# Side-chain swaps in a minibinder against a SpoIIAA-like protein

The target is a SpoIIAA-like protein from Flavobacteriaceae.

Target sequence: MGFVKDSSFYHDAIQILEYPWGDYYMFSTYIVSEIKEGVVYTWDDHAAPVVKELSELYDQKGENLVLIANRVHSYSVKPSDWIKFFKSEYKLKGYAIVTYSRKGFITSLIEKLFMRSTFQSFDNLEEAIAWAKEVTNTTESKSNGKSA

Starting binder sequence: DAELFYRALSSNKDLKYGIKFVKARYNKKTDKHEFFIREIDTGHLYKLSVDPEHLMQLDDYVEQ

Structure prediction before any mutation:
Amino acid sequence: MGFVKDSSFYHDAIQILEYPWGDYYMFSTYIVSEIKEGVVYTWDDHAAPVVKELSELYDQKGENLVLIANRVHSYSVKPSDWIKFFKSEYKLKGYAIVTYSRKGFITSLIEKLFMRSTFQSFDNLEEAIAWAKEVTNTTESKSNGKSA
Amino acid sequence: DAELFYRALSSNKDLKYGIKFVKARYNKKTDKHEFFIREIDTGHLYKLSVDPEHLMQLDDYVEQ
């Protein structure tokens, strides 16, 4: 079990957004979400309000951010609602899932088949955070083209 | 609806991510689409049930 609250990363959080369905820990280049047990996570009820607030607080549409879904609790995601996400203007640079059970891991591999963004599965928060920092640190290969 | 799941899972016939799609069926009794997936390393079967609202549930499956 790897809650952010019980980790060394807790003290690096800029802000914590607390919603009835879960918490979002804001960091400079990544966000860690922890959704409550038994939630049926949807675009309309859960993701859309969060995306709106994050867009305002980060002053961007996610293009320099990674979302880490820290699945310490079991909850459901409606993959069909990912179509609504793709129609939105919120564009994450990467998406990570951290799971702590065999079923959770297999579920994450199934979800990976639906993803269009950079996606990775992990079994611990530390590796997911390290990956998120690498993804947001390396945007392009070096280009020294100087033209007017 | 169930087309998104079928397309995603059937494209994994090449053992991508250590899982393999086996088969799909519709269960009229539960009104759910059922997708059967094998974990390559263990040989374990899983049943992915998807209801009309596209909620997923993964269960261990033992074929009799």

All structures and binding outcomes here are computed, and none has been measured.

## L48K/L58Y/D60Y

In the starting binder, L48 rests on target I110, L58 lies against target K103 and I106, and D60 forms a salt bridge with that same K103. The call for L48K/L58Y/D60Y is that predicted binding is sharply down.

The mutant cannot be placed reliably on the target. A charge beside I110 and a lost salt bridge are plausible costs, though the swaps cannot be separated. The starting design remains the current lead.

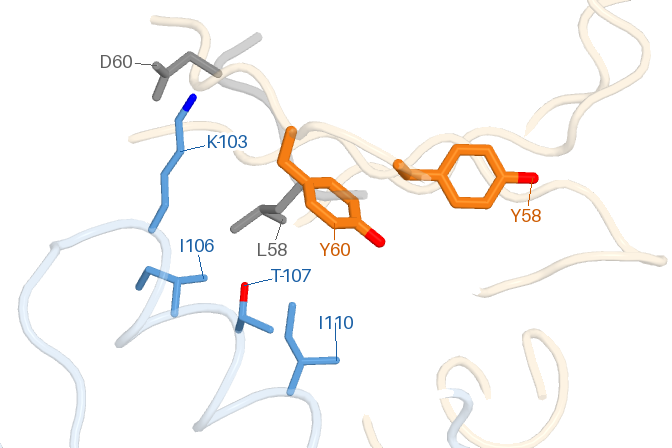
L58Y and D60Y are overlaid near target K103, I106, T107 and I110, with old side chains gray, new ones orange and target residues blue. In every panel, a dashed line is a polar contact in that particular model; the discussion ignores those that don't recur across predictions.

## L4W/L9V/H54E

Binder L4 grazes target I83 and F114, L9 brushes target L113, and H54 sits against target S80. Owing to L4W/L9V/H54E, the modelled complex weakens.

No dependable pose shows whether the larger ring, the shorter branch or the new charge is responsible. None is kept.

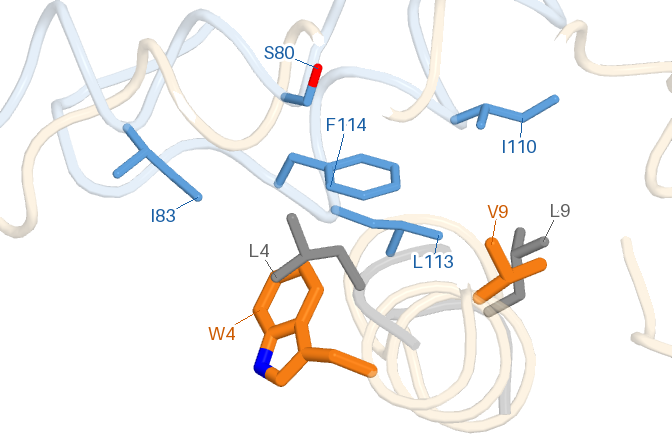
L4W and L9V are overlaid near target I83, I110, L113 and F114.

## Y17D/Y46F

The binder's loop residue Y17 covers target L109, K112 and L113, while Y46 on strand 3 meets target I106. Engineered into the current lead, Y17D/Y46F roughly preserves predicted binding.

D17 gives up both leucines but forms a salt bridge with K112, and F46 touches target R102 as well as I106. These gains may offset the lost packing. The lead is unchanged.

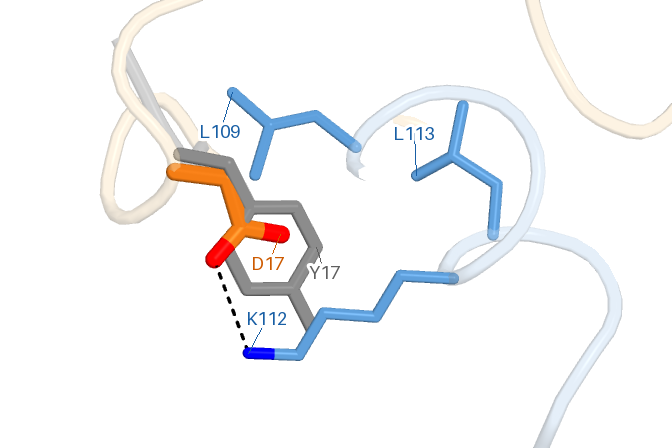
Y17D is shown beside target L109, K112 and L113.

## M56R

M56, on binder strand 4, lies against target P79. The expected effect of M56R on affinity is detrimental.

The mutant's placement is uncertain, but a charged group probably suits the nonpolar proline ring less well than methionine does. M56 stays.

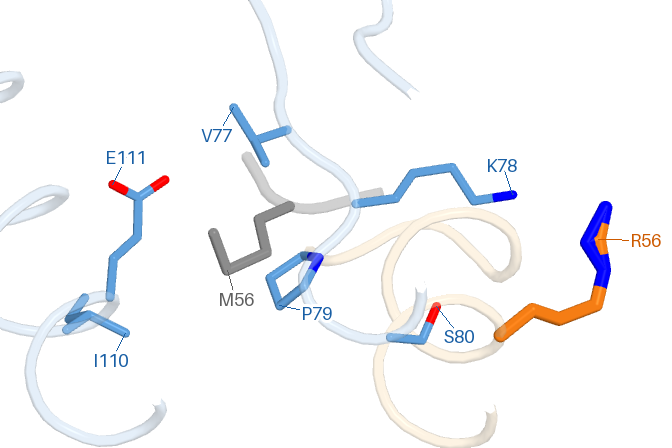
M56R is overlaid near target V77, K78, P79 and I110.

## L9K/L55M/D60E

Binder L9 just reaches target L113, L55 nestles against target V40 and K78, and D60 pairs with target K103. L9K/L55M/D60E yields a binder predicted to grip less firmly than the current lead.

Its contacts cannot be assigned. L9K is the most drastic change chemically, but either conservative swap could also spoil a close fit. All three are dropped.

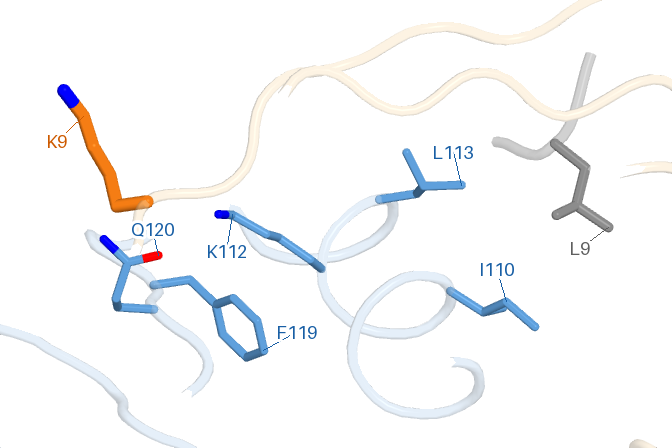
L9K is overlaid near target I110, K112 and L113.

## L4M/L58H

Binder L4 lies at the fringe of target I83 and F114, and L58 presses on target K103 and I106. For L4M/L58H, the prediction is that binding is down.

No trustworthy pose emerges. Histidine may be too polar to replace leucine against I106, although L4M could contribute. The lead stands.

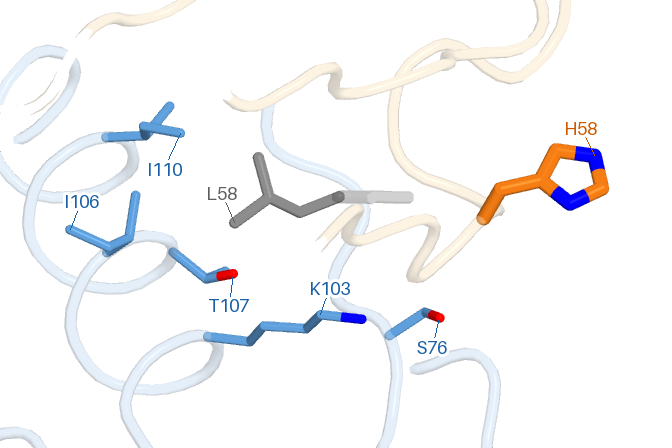
L58H is overlaid near target K103, I106, T107 and I110.

## L58Q

This mutant changes only binder L58, the neighbor of target K103 and I106. With L58Q, the computed complex weakens.

Although the new geometry is unresolved, the single swap shows that this position matters. Leucine probably shields I106 and the hydrocarbon stem of K103 better than a polar amide can, and it is retained.

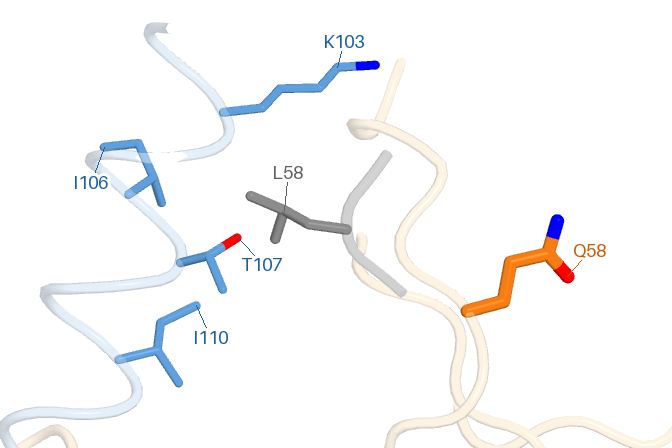
L58Q is overlaid near target K103, I106, T107 and I110.

## D14L

D14 sits in a binder loop and makes no lasting contact with the target. Built into the current lead, D14L greatly tightens predicted binding.

L14 settles on target L109 and L113, while binder N12 leaves L113 and Y17 stops packing against K112 and L113. Binder K13, I19 and M56 gain contacts with target L113, I106 and I110, respectively. Replacing a carboxylate with leucine probably lets the binder seat more fully on this nonpolar helix face. The mutant becomes the current lead.

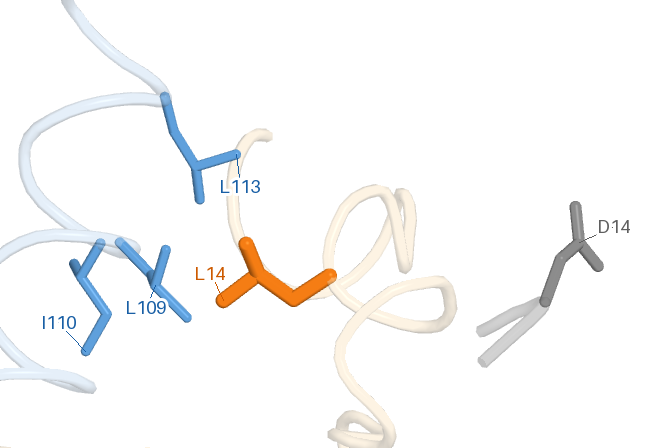
D14L is overlaid near target L109, I110 and L113.

## L4E/I37L/H54G

Binder L4 now rests on target F114. I37 only skims target I106 and I110, as H54 does target K78, P79 and S80. The predicted effect of L4E/I37L/H54G on affinity is beneficial.

E4 merely grazes F114, L37 keeps the same light contacts, and G54 brushes target V77, K78 and P79. These contacts do not explain the gain, and no single swap can be credited. All three are carried forward.

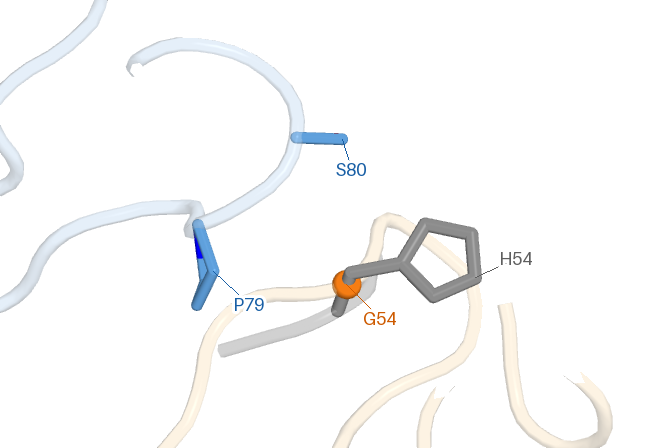
H54G is shown beside target P79 and S80.

## A8L/L37I

A8, on the binder's helix, meets target L113 and F114, while L37 lightly touches target I106 and I110. A8L/L37I yields a binder expected to grip about as firmly as the current lead.

Both positions keep their partners. Binder E4 closes on F114, but L9 loses its contact with target I110, so the shifts may cancel. The pair is not adopted.

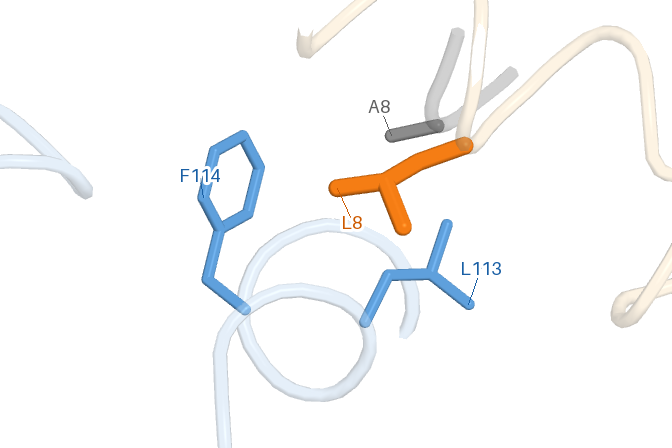
A8L is shown beside target L113 and F114.

## E4L

Binder E4 has only a glancing contact with target F114. The call for E4L is that computed binding is essentially flat.

The leucine only brushes target S80 and F114, apparently burying too little surface to matter in this setting. The lead keeps E4.

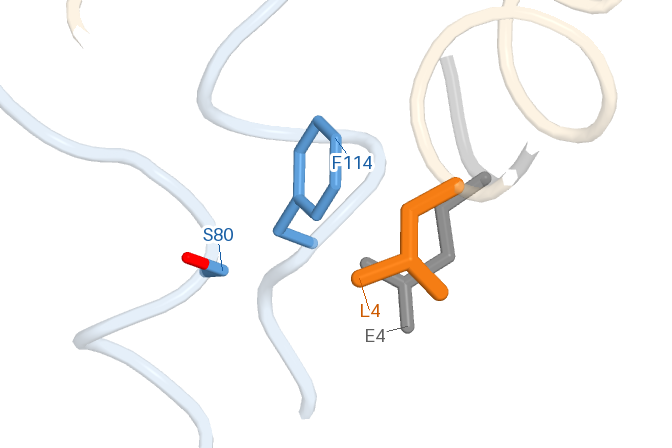
E4L is shown beside target S80 and F114.

## L9R/D60A

In the current lead, L9 leans on target I110, and D60 both lies along target K103 and pairs with its charge. Owing to L9R/D60A, the predicted complex weakens greatly.

The mutant has no reliable pose. Alanine cannot form the salt bridge, and arginine brings charge to a nonpolar site, so either could be costly. Both are discarded.

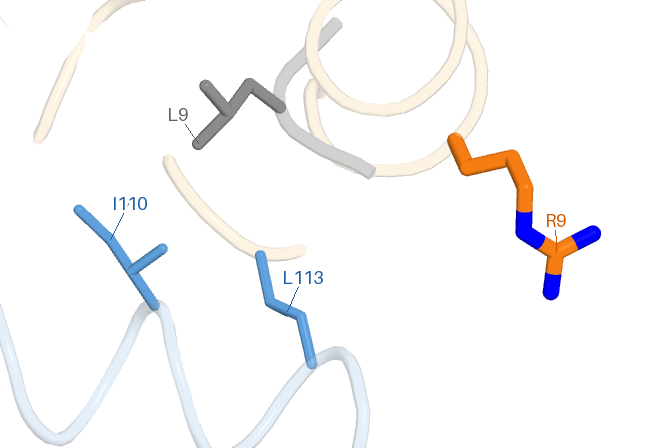
L9R is overlaid near target I110 and L113.

## E4L/A8L

Binder E4 skirts target F114, and A8, one helical turn along, touches target L113 and F114. Introduced together into the current lead, E4L/A8L tightens modelled binding.

Both leucines pack against F114, and L8 also holds L113. Binder M56 trades target E111 for T107. Since E4L alone and A8L with L37I make little difference, the two leucines may cooperate around the aromatic ring, although retaining L37 could also matter. This mutant becomes the current lead.

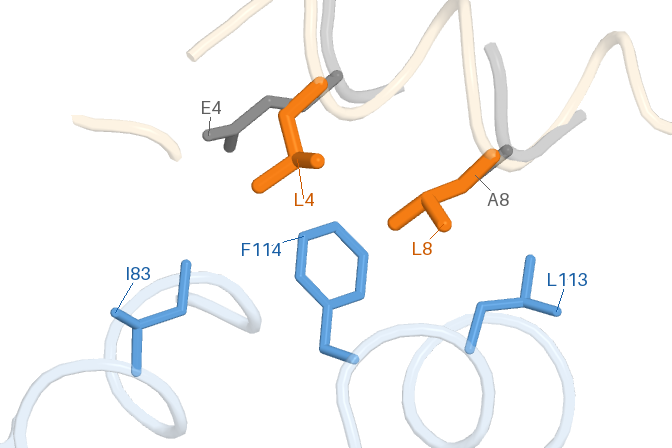
E4L and A8L are shown beside target I83, L113 and F114.

## L55V/L58G

On binder strand 4, L55 spans target V40 and K78, and L58 covers target K103 and I106. The computed effect of L55V/L58G on affinity is strongly detrimental.

V55 reaches only V40, and G58 scarcely meets K103. Binder M56 and D60 lose packing against target T107 and K103, respectively, though L37 gains target I110. The shorter side chains probably leave this strand poorly supported, and glycine may also loosen its backbone. Neither is kept.

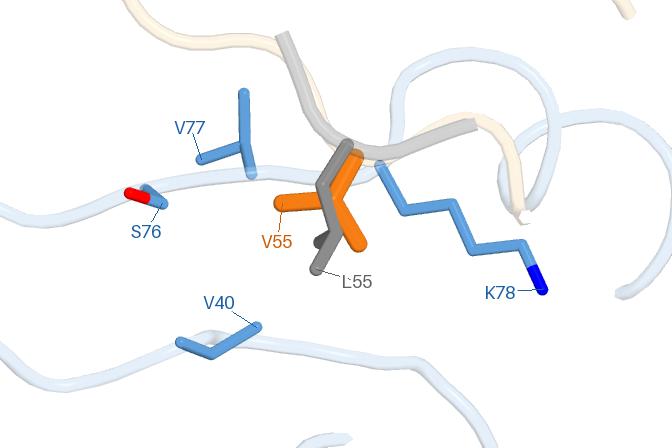
L55V is shown beside target V40, S76, V77 and K78.

## D1P/L48F

The binder's terminal D1 grazes target S80, and L48 sits on target I110. D1P/L48F yields a binder predicted to hold far less firmly than the current lead.

P1 makes no persistent contact. F48 still meets I110, but binder M56 loses both I110 and its backbone hydrogen bond to target V77, while picking up target E111. The larger ring may displace the neighboring strand, although a role for proline is not excluded. The lead is unchanged.

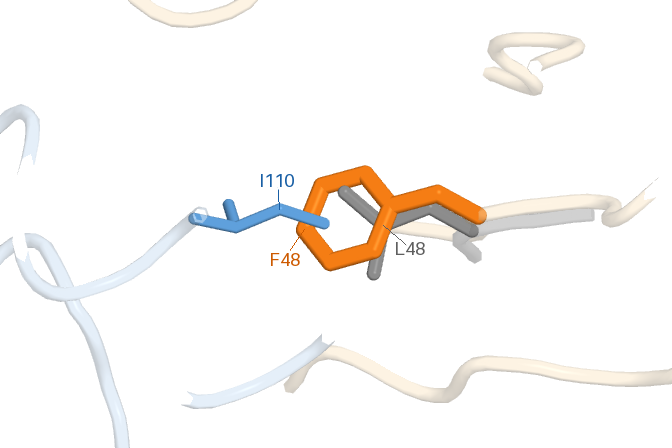
L48F is shown beside target I110.

## F5N

F5, on the binder's helix, bridges target P79 and F114. For F5N, the prediction is that binding is far down.

N5 loses P79 and hardly reaches F114. Binder L4 also loses its packing on F114, while M56 moves onto that ring and stops packing against target V77 and T107. A small polar amide probably cannot fill the nonpolar space around which these residues assemble. F5 stays.

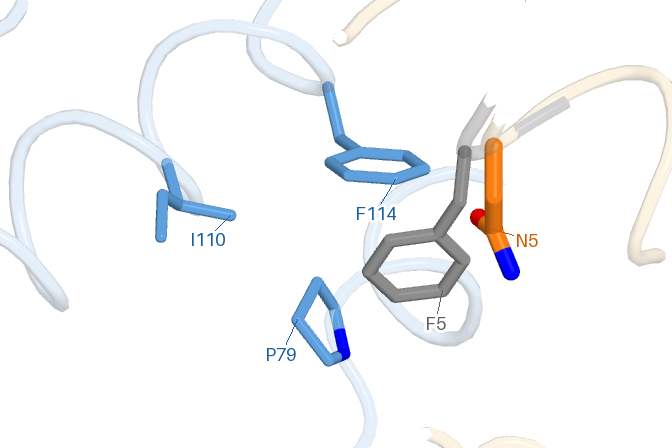
F5N is shown beside target P79, I110 and F114.

## A8L/D14L/I37L/H54G

The best design overall is the lead obtained with E4L/A8L, and it is predicted to bind far better than the starting binder. Position 4 has returned to leucine, leaving four net swaps.

Final binder sequence: DAELFYRLLSSNKLLKYGIKFVKARYNKKTDKHEFFLREIDTGHLYKLSVDPEGLMQLDDYVEQ

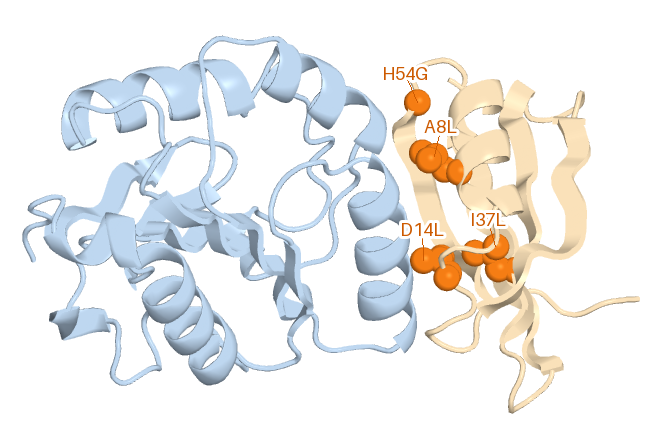
The whole final complex shows the target in pale blue and the binder in pale orange, with side chains that differ from the start as orange spheres.

## What the target wants from a binder

The predictions favor nonpolar cover for target I106, L109, I110, L113 and F114, and for nearby P79. Single swaps give the clearest support for an aromatic F5, leucines at binder positions 14 and 58, and methionine at 56, whose backbone also bonds to target V77. Leucines at 4 and 8 help as a pair.

Combined swaps suggest, less certainly, keeping binder L9, L48 and L55, along with D60 opposite target K103. Binder E39 makes another salt bridge, to target R102, but its contribution is untested. Y17D and Y46F are tolerated together.

The predictions disfavor polar or charged groups at the central nonpolar contacts. They also caution against shortening binder residues 55 and 58 together, removing the acid at 60, or adding bulk at 48.